Single and paired substitutions in a nanobody against a phosphonate metabolism protein

The target is a phosphonate metabolism protein of the transferase hexapeptide repeat family, and the binder is a nanobody; residues are numbered sequentially along each chain.

Target sequence: MPHIDRFPEPDKKLGEEPRIHPTCVVRNSSVGAWTDLGAHTSLVDSSFGDYSYTAGDVQIIYSDIGKYCSIASHVRINPGNHPQWRVTQHHLTYRRRQYGLGEKDDEAFFQWRKDHACSIGHDVWIGHGAVIMPGVTIGTGAIVGSGAVVTKDIGPYQVAVGVSAKVIKQRFPDPIVERLLESHWWEWDRATLEERFEDLLDLETFLKKYV

Starting nanobody sequence: QVQLVESGGGLVQAGGSLRLSCAASGRTDSLKVMGWFRQAQGKEREFVATIRLFLGTTYYTNSVKGRFTISRDDATNTVYLQMNSLKPEDTAIYYCAATDDFYNRYQTDEKDYLYWGQGTQVTVSS

Modelled complex:
Amino acid sequence: MPHIDRFPEPDKKLGEEPRIHPTCVVRNSSVGAWTDLGAHTSLVDSSFGDYSYTAGDVQIIYSDIGKYCSIASHVRINPGNHPQWRVTQHHLTYRRRQYGLGEKDDEAFFQWRKDHACSIGHDVWIGHGAVIMPGVTIGTGAIVGSGAVVTKDIGPYQVAVGVSAKVIKQRFPDPIVERLLESHWWEWDRATLEERFEDLLDLETFLKKYV
Amino acid sequence: QVQLVESGGGLVQAGGSLRLSCAASGRTDSLKVMGWFRQAQGKEREFVATIRLFLGTTYYTNSVKGRFTISRDDATNTVYLQMNSLKPEDTAIYYCAATDDFYNRYQTDEKDYLYWGQGTQVTVSS
């Protein structure tokens, strides 16, 4: 049988302009430089920081996403809550126009959803198929395990896994976490990043030079 | 490299209103959260209000809910604190704070803020 090697874009190059696959839906969102939105990514009412990417099949709404994030395929950030306190939790009570049940949709309800926005720090890795529930903050440097359902905040450099997700460890001891946070290396401009790139490859070297 | 400058403080009678402003300059593209803290004479600095700059989500300490409103100007890097129904207990130096990161949902701890203004005095007289 023949070996098959098929890449739609074998020499992908990123730059100052966001790279957005033609299948993506991007609405009312800001997308930073050096970014890559993989196929079938939906980004709505959200911000997407420099150097962050999605691997594809990702859905994001009402979320502020920092720099250098690695978002694996099939991740869902901020799936919408329903009004479980009402007689019915069906969306006809807030999507009234499409059912002919009012001249306006329920603006207060949509503001309530927006008030439960998600916030994702810098250098966050969100594993394949994870779900980030409304209102959650994920701190800089954190890892979310594949298939996790995150219902509570995850602090900086913490590793959380499972359903519902639990913090099982930190990437580094607290003194090192504090030094990395104080470095603010994700704020380096492009020229600085190019100059210092190799120092990002080794923790001990980075700490000696910059913190 | 962010500088914060507060303005709008002053003397006001109880029941009155005052609007504080905080202008951010420098590398403001990176800012994610801004907030207001206050410190009364002889007391520790305490959280007042916070706002997430992109999403507009706000949170308030209990003693100011319904009286104070934090907001931002969509066109500028300026955050406001509208203070209504002022009480003598609101007398304090008010500090603007900002940071480029998220730590938790409400972010009420002053250690989570990287940049600070010099403060503006608010005095509420009987």

All structures and binding outcomes described below are computed, not measured, and would need experimental confirmation.

The first variant carried N104M in CDR3, with the starting nanobody as the template. It was predicted to bind far worse, and the template was kept. Asn104 had made only light contact with target Thr137 and Asp153, whereas Met104 had no reliably placed position against the target. A nonpolar side chain probably suits the neighbourhood of a charged aspartate less well than a polar one, although such slight contacts do not account for the size of the loss.

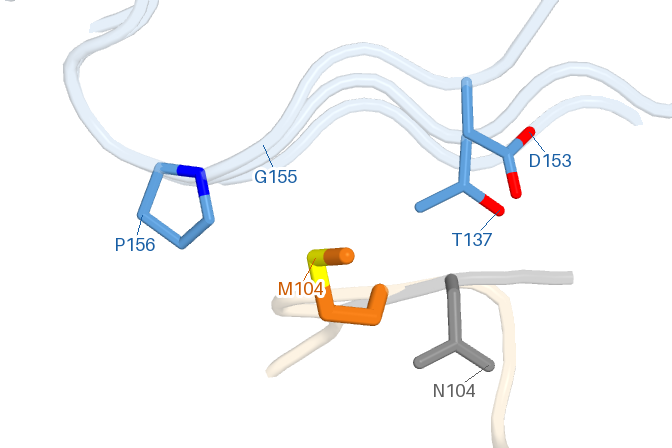
Close-up of N104M, with the old side chain in gray, the new one in orange and target residues including Thr137 and Asp153 in blue. These views use one predicted model apiece and draw its polar contacts as dashes; some don't hold up in repeat predictions, and the text doesn't count them.

D100N, also in CDR3, was predicted to be neutral, and the template did not change. The backbone of Asp100 had hydrogen-bonded to target His122 and its side chain to His184, while its negative charge lay close to that of Glu187. Asn100 kept only slight contact with His122 and Glu187. The lost hydrogen bonds may have been offset by relief of the repulsion between like charges.

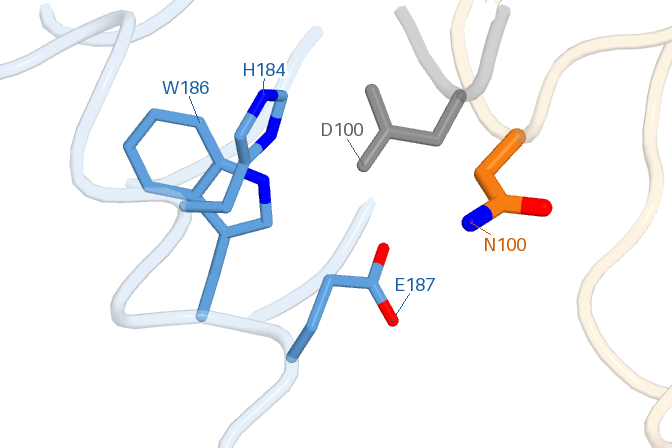
Close-up of D100N with target residues His184, Trp186 and Glu187.

At the same position, D100S likewise left computed binding about the same, and it was not carried forward. Ser100 kept the backbone hydrogen bond to His122 and exchanged the side-chain bond to His184 for one to Glu187. Elsewhere, binder Lys32 gained a hydrogen bond to target Ser47. Serine is uncharged, so it could presumably pair with Glu187 without repulsion, a gain that seems only to have balanced the bond given up.

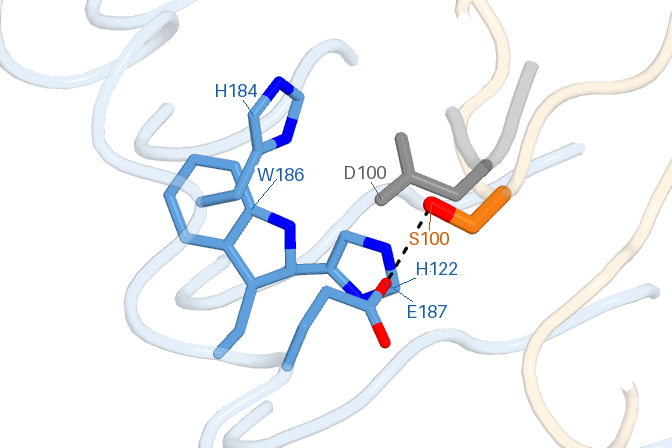
Close-up of D100S with target residues His122, His184, Trp186 and Glu187.

L55I, in CDR2, brought a large predicted loss and was set aside. Leu55 had rested against target Tyr62, Ser63, Asp64 and Ala117; Ile55 kept three of these neighbours but exchanged Asp64 for Lys114. Farther away, Asp100 lost its hydrogen bonds to His122 and His184, and Asp101 lost its bond to Thr140, while Arg27 gained a salt bridge with target Asp50. Isoleucine is as nonpolar as leucine but differently branched, so shape rather than polarity may be what mattered.

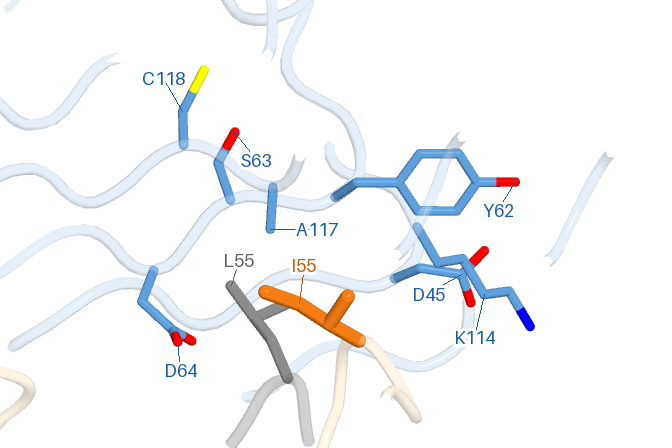
Close-up of L55I with target residues including Tyr62, Ser63, Asp64, Lys114 and Ala117.

D101V, in CDR3, was predicted to be beneficial, by a plain margin, and became the new template. Asp101 had sat against target His122 and hydrogen-bonded to Thr140. Val101 gave up both and settled instead against Leu181 and Trp186. An uncharged, nonpolar side chain is likely to be a better partner for these two residues than an aspartate. Asp100 also gained a hydrogen bond to Trp186, and Phe102 a contact with Thr137.

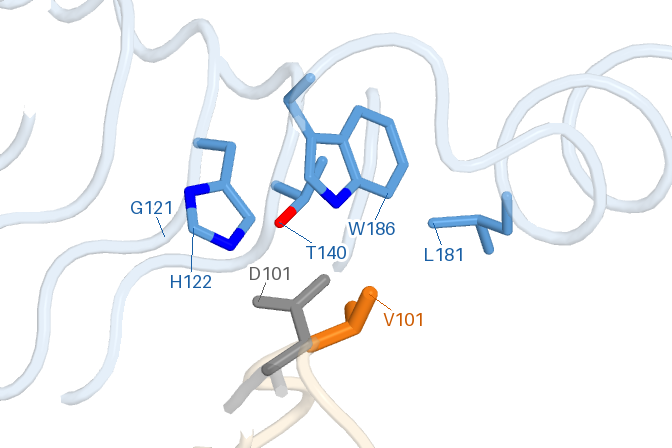
Close-up of D101V with target residues Gly121, His122, Thr140, Leu181 and Trp186.

With Val101 in place, K32H in CDR1 was predicted to be strongly deleterious, and the template stood. Lys32 had formed a salt bridge with target Asp64. His32 still hydrogen-bonded to Asp64 and added a contact with His122, but the salt bridge was gone. Histidine is often uncharged near neutral pH, so it probably answers an aspartate less well than lysine does.

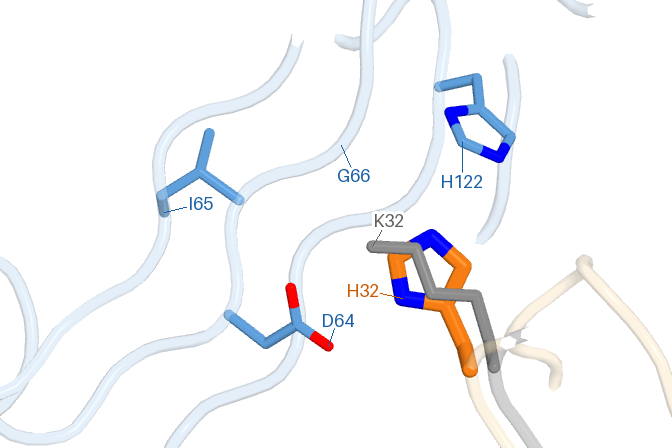
Close-up of K32H with target residues Asp64, Ile65, Gly66 and His122.

Y103L + R105P altered two CDR3 positions together, and the modelled interaction became far weaker; neither substitution was kept. Tyr103 had packed against target Pro156 and Leu181. Arg105 had paired with Asp153 in a salt bridge, its side chain had hydrogen-bonded to the backbone of Gly135, and its own backbone had bonded to Thr137 and Asp153. Neither new residue was confidently placed. Proline has no charge to offer Asp153, which may explain part of the loss, but the two effects cannot be separated here.

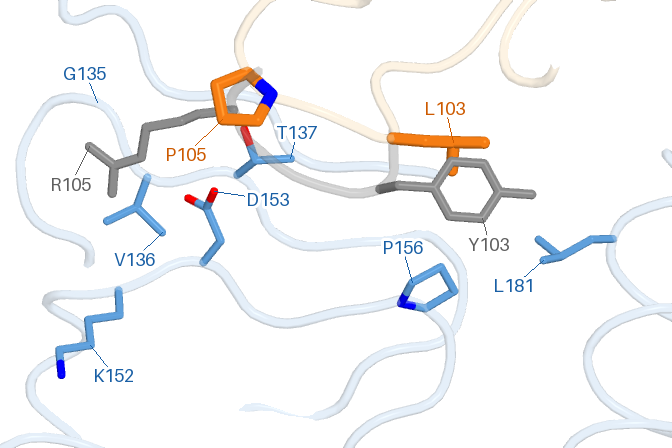
Close-up of Y103L and R105P with target residues including Gly135, Asp153, Pro156 and Leu181.

R27P + Y103W joined a CDR1 substitution to one in CDR3. This variant was predicted to bind worse, and the template was retained. Trp103 held the same neighbours as Tyr103, Pro156 and Leu181. Pro27, by contrast, had no steady contact, where the side chain of Arg27 had hydrogen-bonded to the backbone of target Glu187. Losing that polar side chain is a plausible cause, though the pairing leaves it unproven. Arg52 also took over the salt bridge with Asp64 from Lys32.

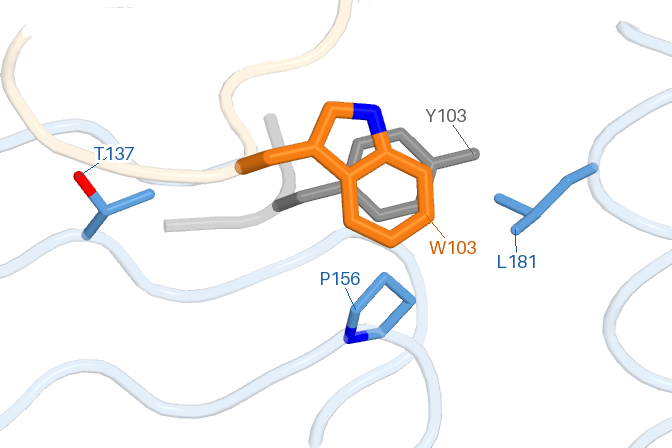
Close-up of Y103W with target residues Thr137, Pro156 and Leu181.

F102M + Y115R, both in CDR3, also gave a predicted loss of plain size and was not adopted. Phe102 had touched target Asp64, Ser119, Ile120 and Thr137, of which Met102 kept only Ser119. Residue 115 had no steady contact with the target as either tyrosine or arginine. The narrower reach of a flexible methionine may have contributed, but so may the added charge at position 115, and this variant cannot tell them apart.

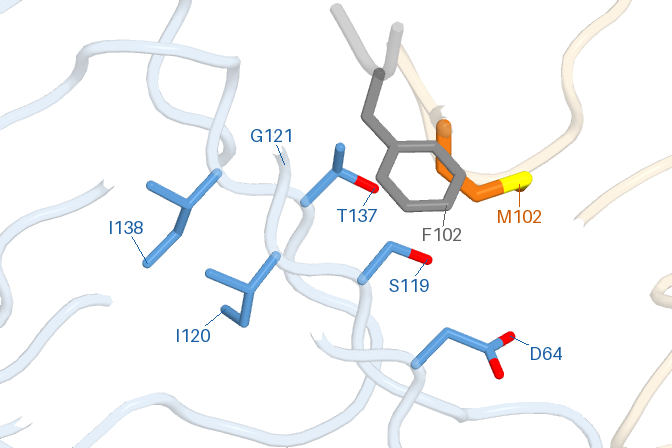
Close-up of F102M with target residues including Asp64, Ser119, Ile120 and Thr137.

F102M + Y103M kept the first of those substitutions and paired it with another in CDR3. Computed binding was about unchanged, and the template stayed as it was. Met102 again touched only Ser119, and Met103 kept Pro156 but lost Leu181. The whole pose shifted, and Arg52 replaced Lys32 as the salt-bridge partner of Asp64. Methionine is nonpolar and adaptable, which may have let the shifted pose make up for the missing contacts; F102M is therefore not clearly harmful in itself.

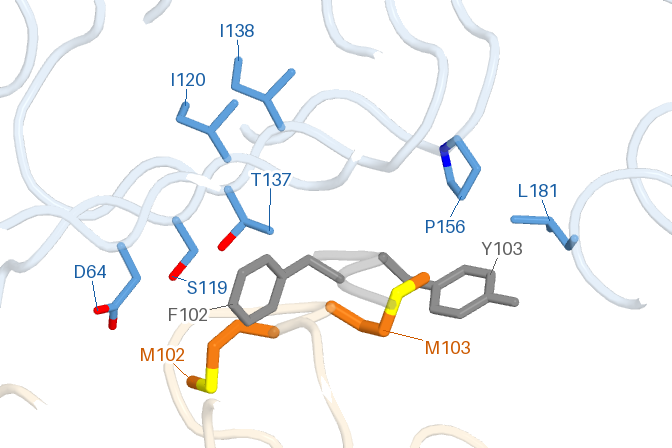
Close-up of F102M and Y103M with target residues including Ser119, Ile120, Pro156 and Leu181.

D109S + L114F, again in CDR3, was predicted to bind better, a plain improvement, and both substitutions entered the template. Residue 109 had no steady contact before or after. Leu114 had packed against target His184 alone, whereas Phe114 reached Leu181 and Glu182 as well. The larger aromatic side chain probably accounts for the added contacts, but a contribution from D109S cannot be excluded.

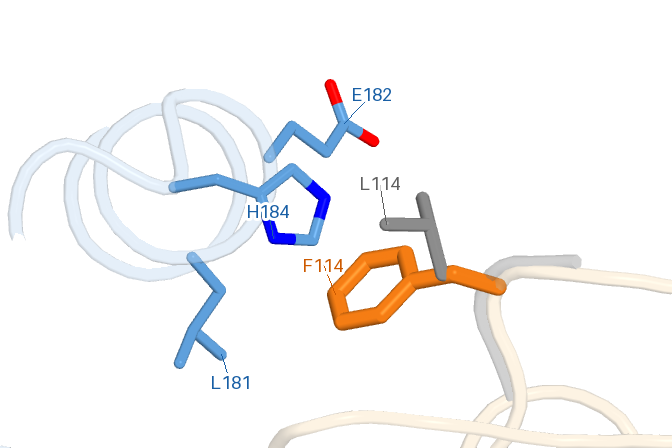
Close-up of L114F with target residues Leu181, Glu182 and His184.

V101N + F114L changed two CDR3 contact residues of the new template. A large predicted loss followed, and the template was left alone. Asn101 hydrogen-bonded to target Thr140 but no longer touched Leu181 or Trp186, while Leu114 fell back to His184 only. Together the two substitutions removed much nonpolar and aromatic surface, the likeliest reason for the loss, though their shares cannot be divided.

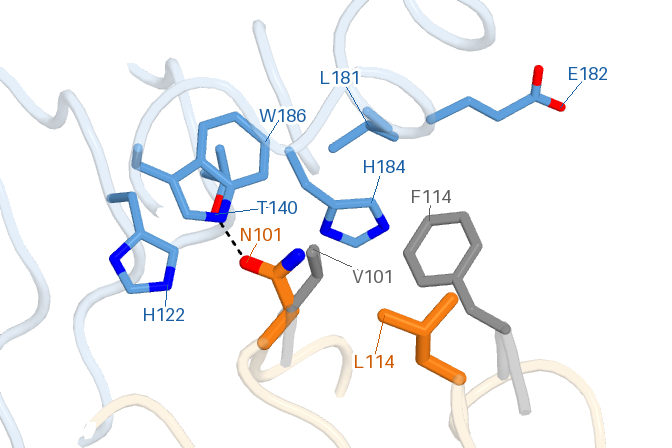
Close-up of V101N and F114L with target residues including Thr140, Leu181, His184 and Trp186.

R105K + Y115E, in CDR3, was predicted to be markedly deleterious and was discarded. Arg105 had held Asp153 by a salt bridge and the backbone of Gly135 by a hydrogen bond. Lys105 lost both and lay against target His116. Glu115 made no steady contact, where Tyr115 had only grazed His184. Lysine carries the same charge as arginine but has fewer hydrogen-bonding groups, which may be why it did not hold the site; Y115E could also have contributed.

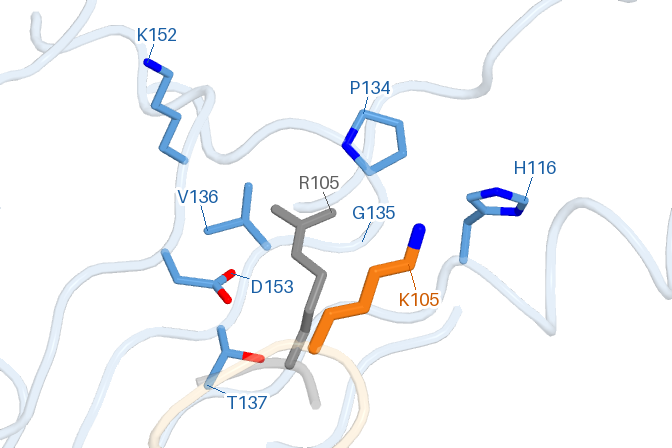
Close-up of R105K with target residues including His116, Gly135, Lys152 and Asp153.

L55F + D112A paired a CDR2 substitution with one in CDR3. The modelled interaction grew plainly stronger, and both changes were carried forward. In the template, Leu55 had been touching Tyr62 and Lys114; Phe55 met Tyr62, Ser63, Asp64 and Ala117. Residue 112 had no steady contact in either form. The broader aromatic ring probably covers this patch better than leucine, although D112A was not tested separately. The backbone of Phe102 also gained a hydrogen bond with that of Thr140.

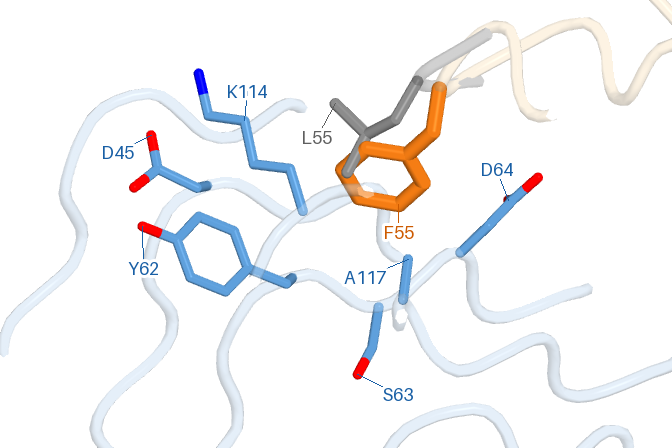
Close-up of L55F with target residues including Tyr62, Ser63, Asp64, Lys114 and Ala117.

F102H + F114Y altered two aromatic residues of CDR3. It was predicted to bind far worse, so the template was kept. His102 made backbone hydrogen bonds to Ser119 and Thr137 but lost the packing of Phe102. Tyr114 hydrogen-bonded to His184 but no longer reached Leu181 or Glu182. The pose shifted, and the salt bridge between Lys32 and Asp64 disappeared. Greater polarity at two packed positions is a reasonable explanation, with no means of apportioning it.

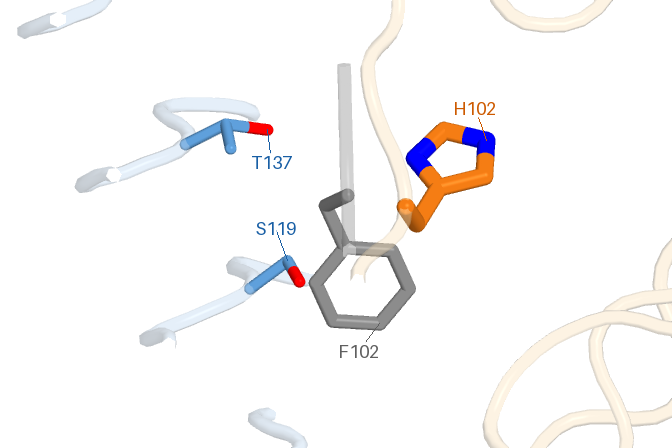
Close-up of F102H with target residues Ser119 and Thr137, the old binder being laid onto the new pose.

F102R tested position 102 alone, and a large predicted loss again left the template unchanged. Arg102 formed a salt bridge with target Asp64 and a hydrogen bond to Ser119, and it kept the backbone bond with Thr140. It no longer touched Ile120, and Arg52 lost its own hydrogen bond to Ser119. Placing a charge where an aromatic ring had packed probably cost more than the new polar contacts returned.

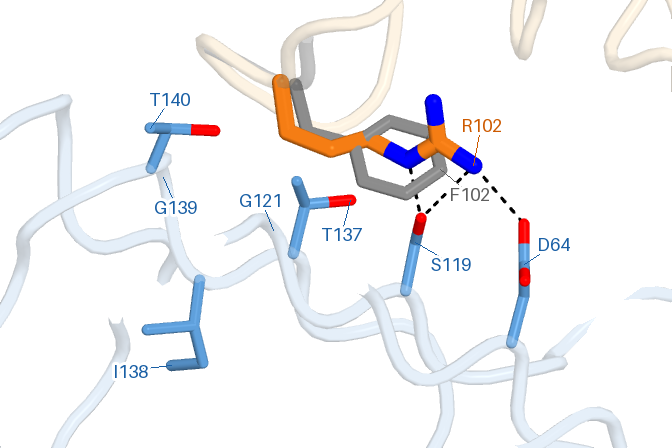
Close-up of F102R with target residues including Asp64, Ser119, Gly121 and Thr137.

The best design overall was therefore the template carrying L55F + D101V + D109S + D112A + L114F, predicted to bind far better than the starting nanobody.

Final nanobody sequence: QVQLVESGGGLVQAGGSLRLSCAASGRTDSLKVMGWFRQAQGKEREFVATIRLFFGTTYYTNSVKGRFTISRDDATNTVYLQMNSLKPEDTAIYYCAATDVFYNRYQTSEKAYFYWGQGTQVTVSS

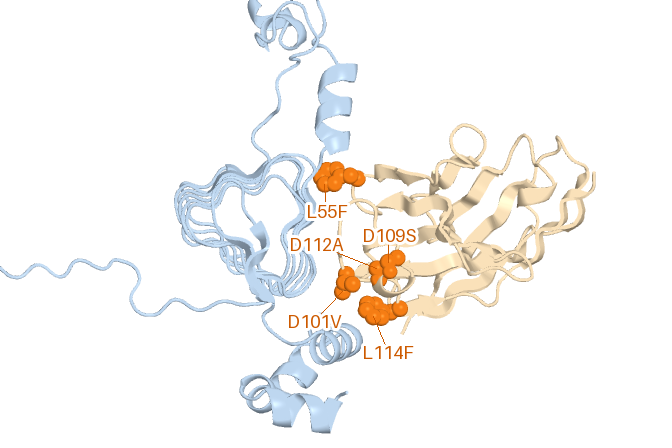
The whole final complex, with the target in pale blue, the binder in pale orange and the side chains that differ from the start shown as orange spheres.

Taken together, the predictions favor a binder that combines nonpolar and aromatic packing with a few well-placed charges. Position 101 wants a nonpolar side chain such as valine against target Leu181 and Trp186; aspartate was poorer, and asparagine appeared only in a much weaker pair. Phenylalanine is favored at 114, beside Leu181, Glu182 and His184, and at 55, over Tyr62, Ser63, Asp64 and Ala117, though both arrived with a second substitution. Isoleucine at 55 should be avoided. Position 102 suits phenylalanine; methionine was tolerated in one pair but not another, arginine was strongly disfavored, and histidine fared badly in a pair. Position 103 packs on Pro156 and Leu181 and may accept methionine.

Among the charged positions, Arg105 serves Asp153 and the backbone of Gly135, and both variants that replaced it were much weaker, each with a second change present. Lys32 is preferred to histidine opposite Asp64, yet its salt bridge was also lost in a variant of unchanged computed binding, so that contact alone does not decide the outcome. Arg27, which bonds to the backbone of Glu187, is best left in place, with less certainty. Position 100 is permissive, since asparagine and serine matched aspartate. Methionine at 104 is to be avoided, for reasons the contacts do not fully show.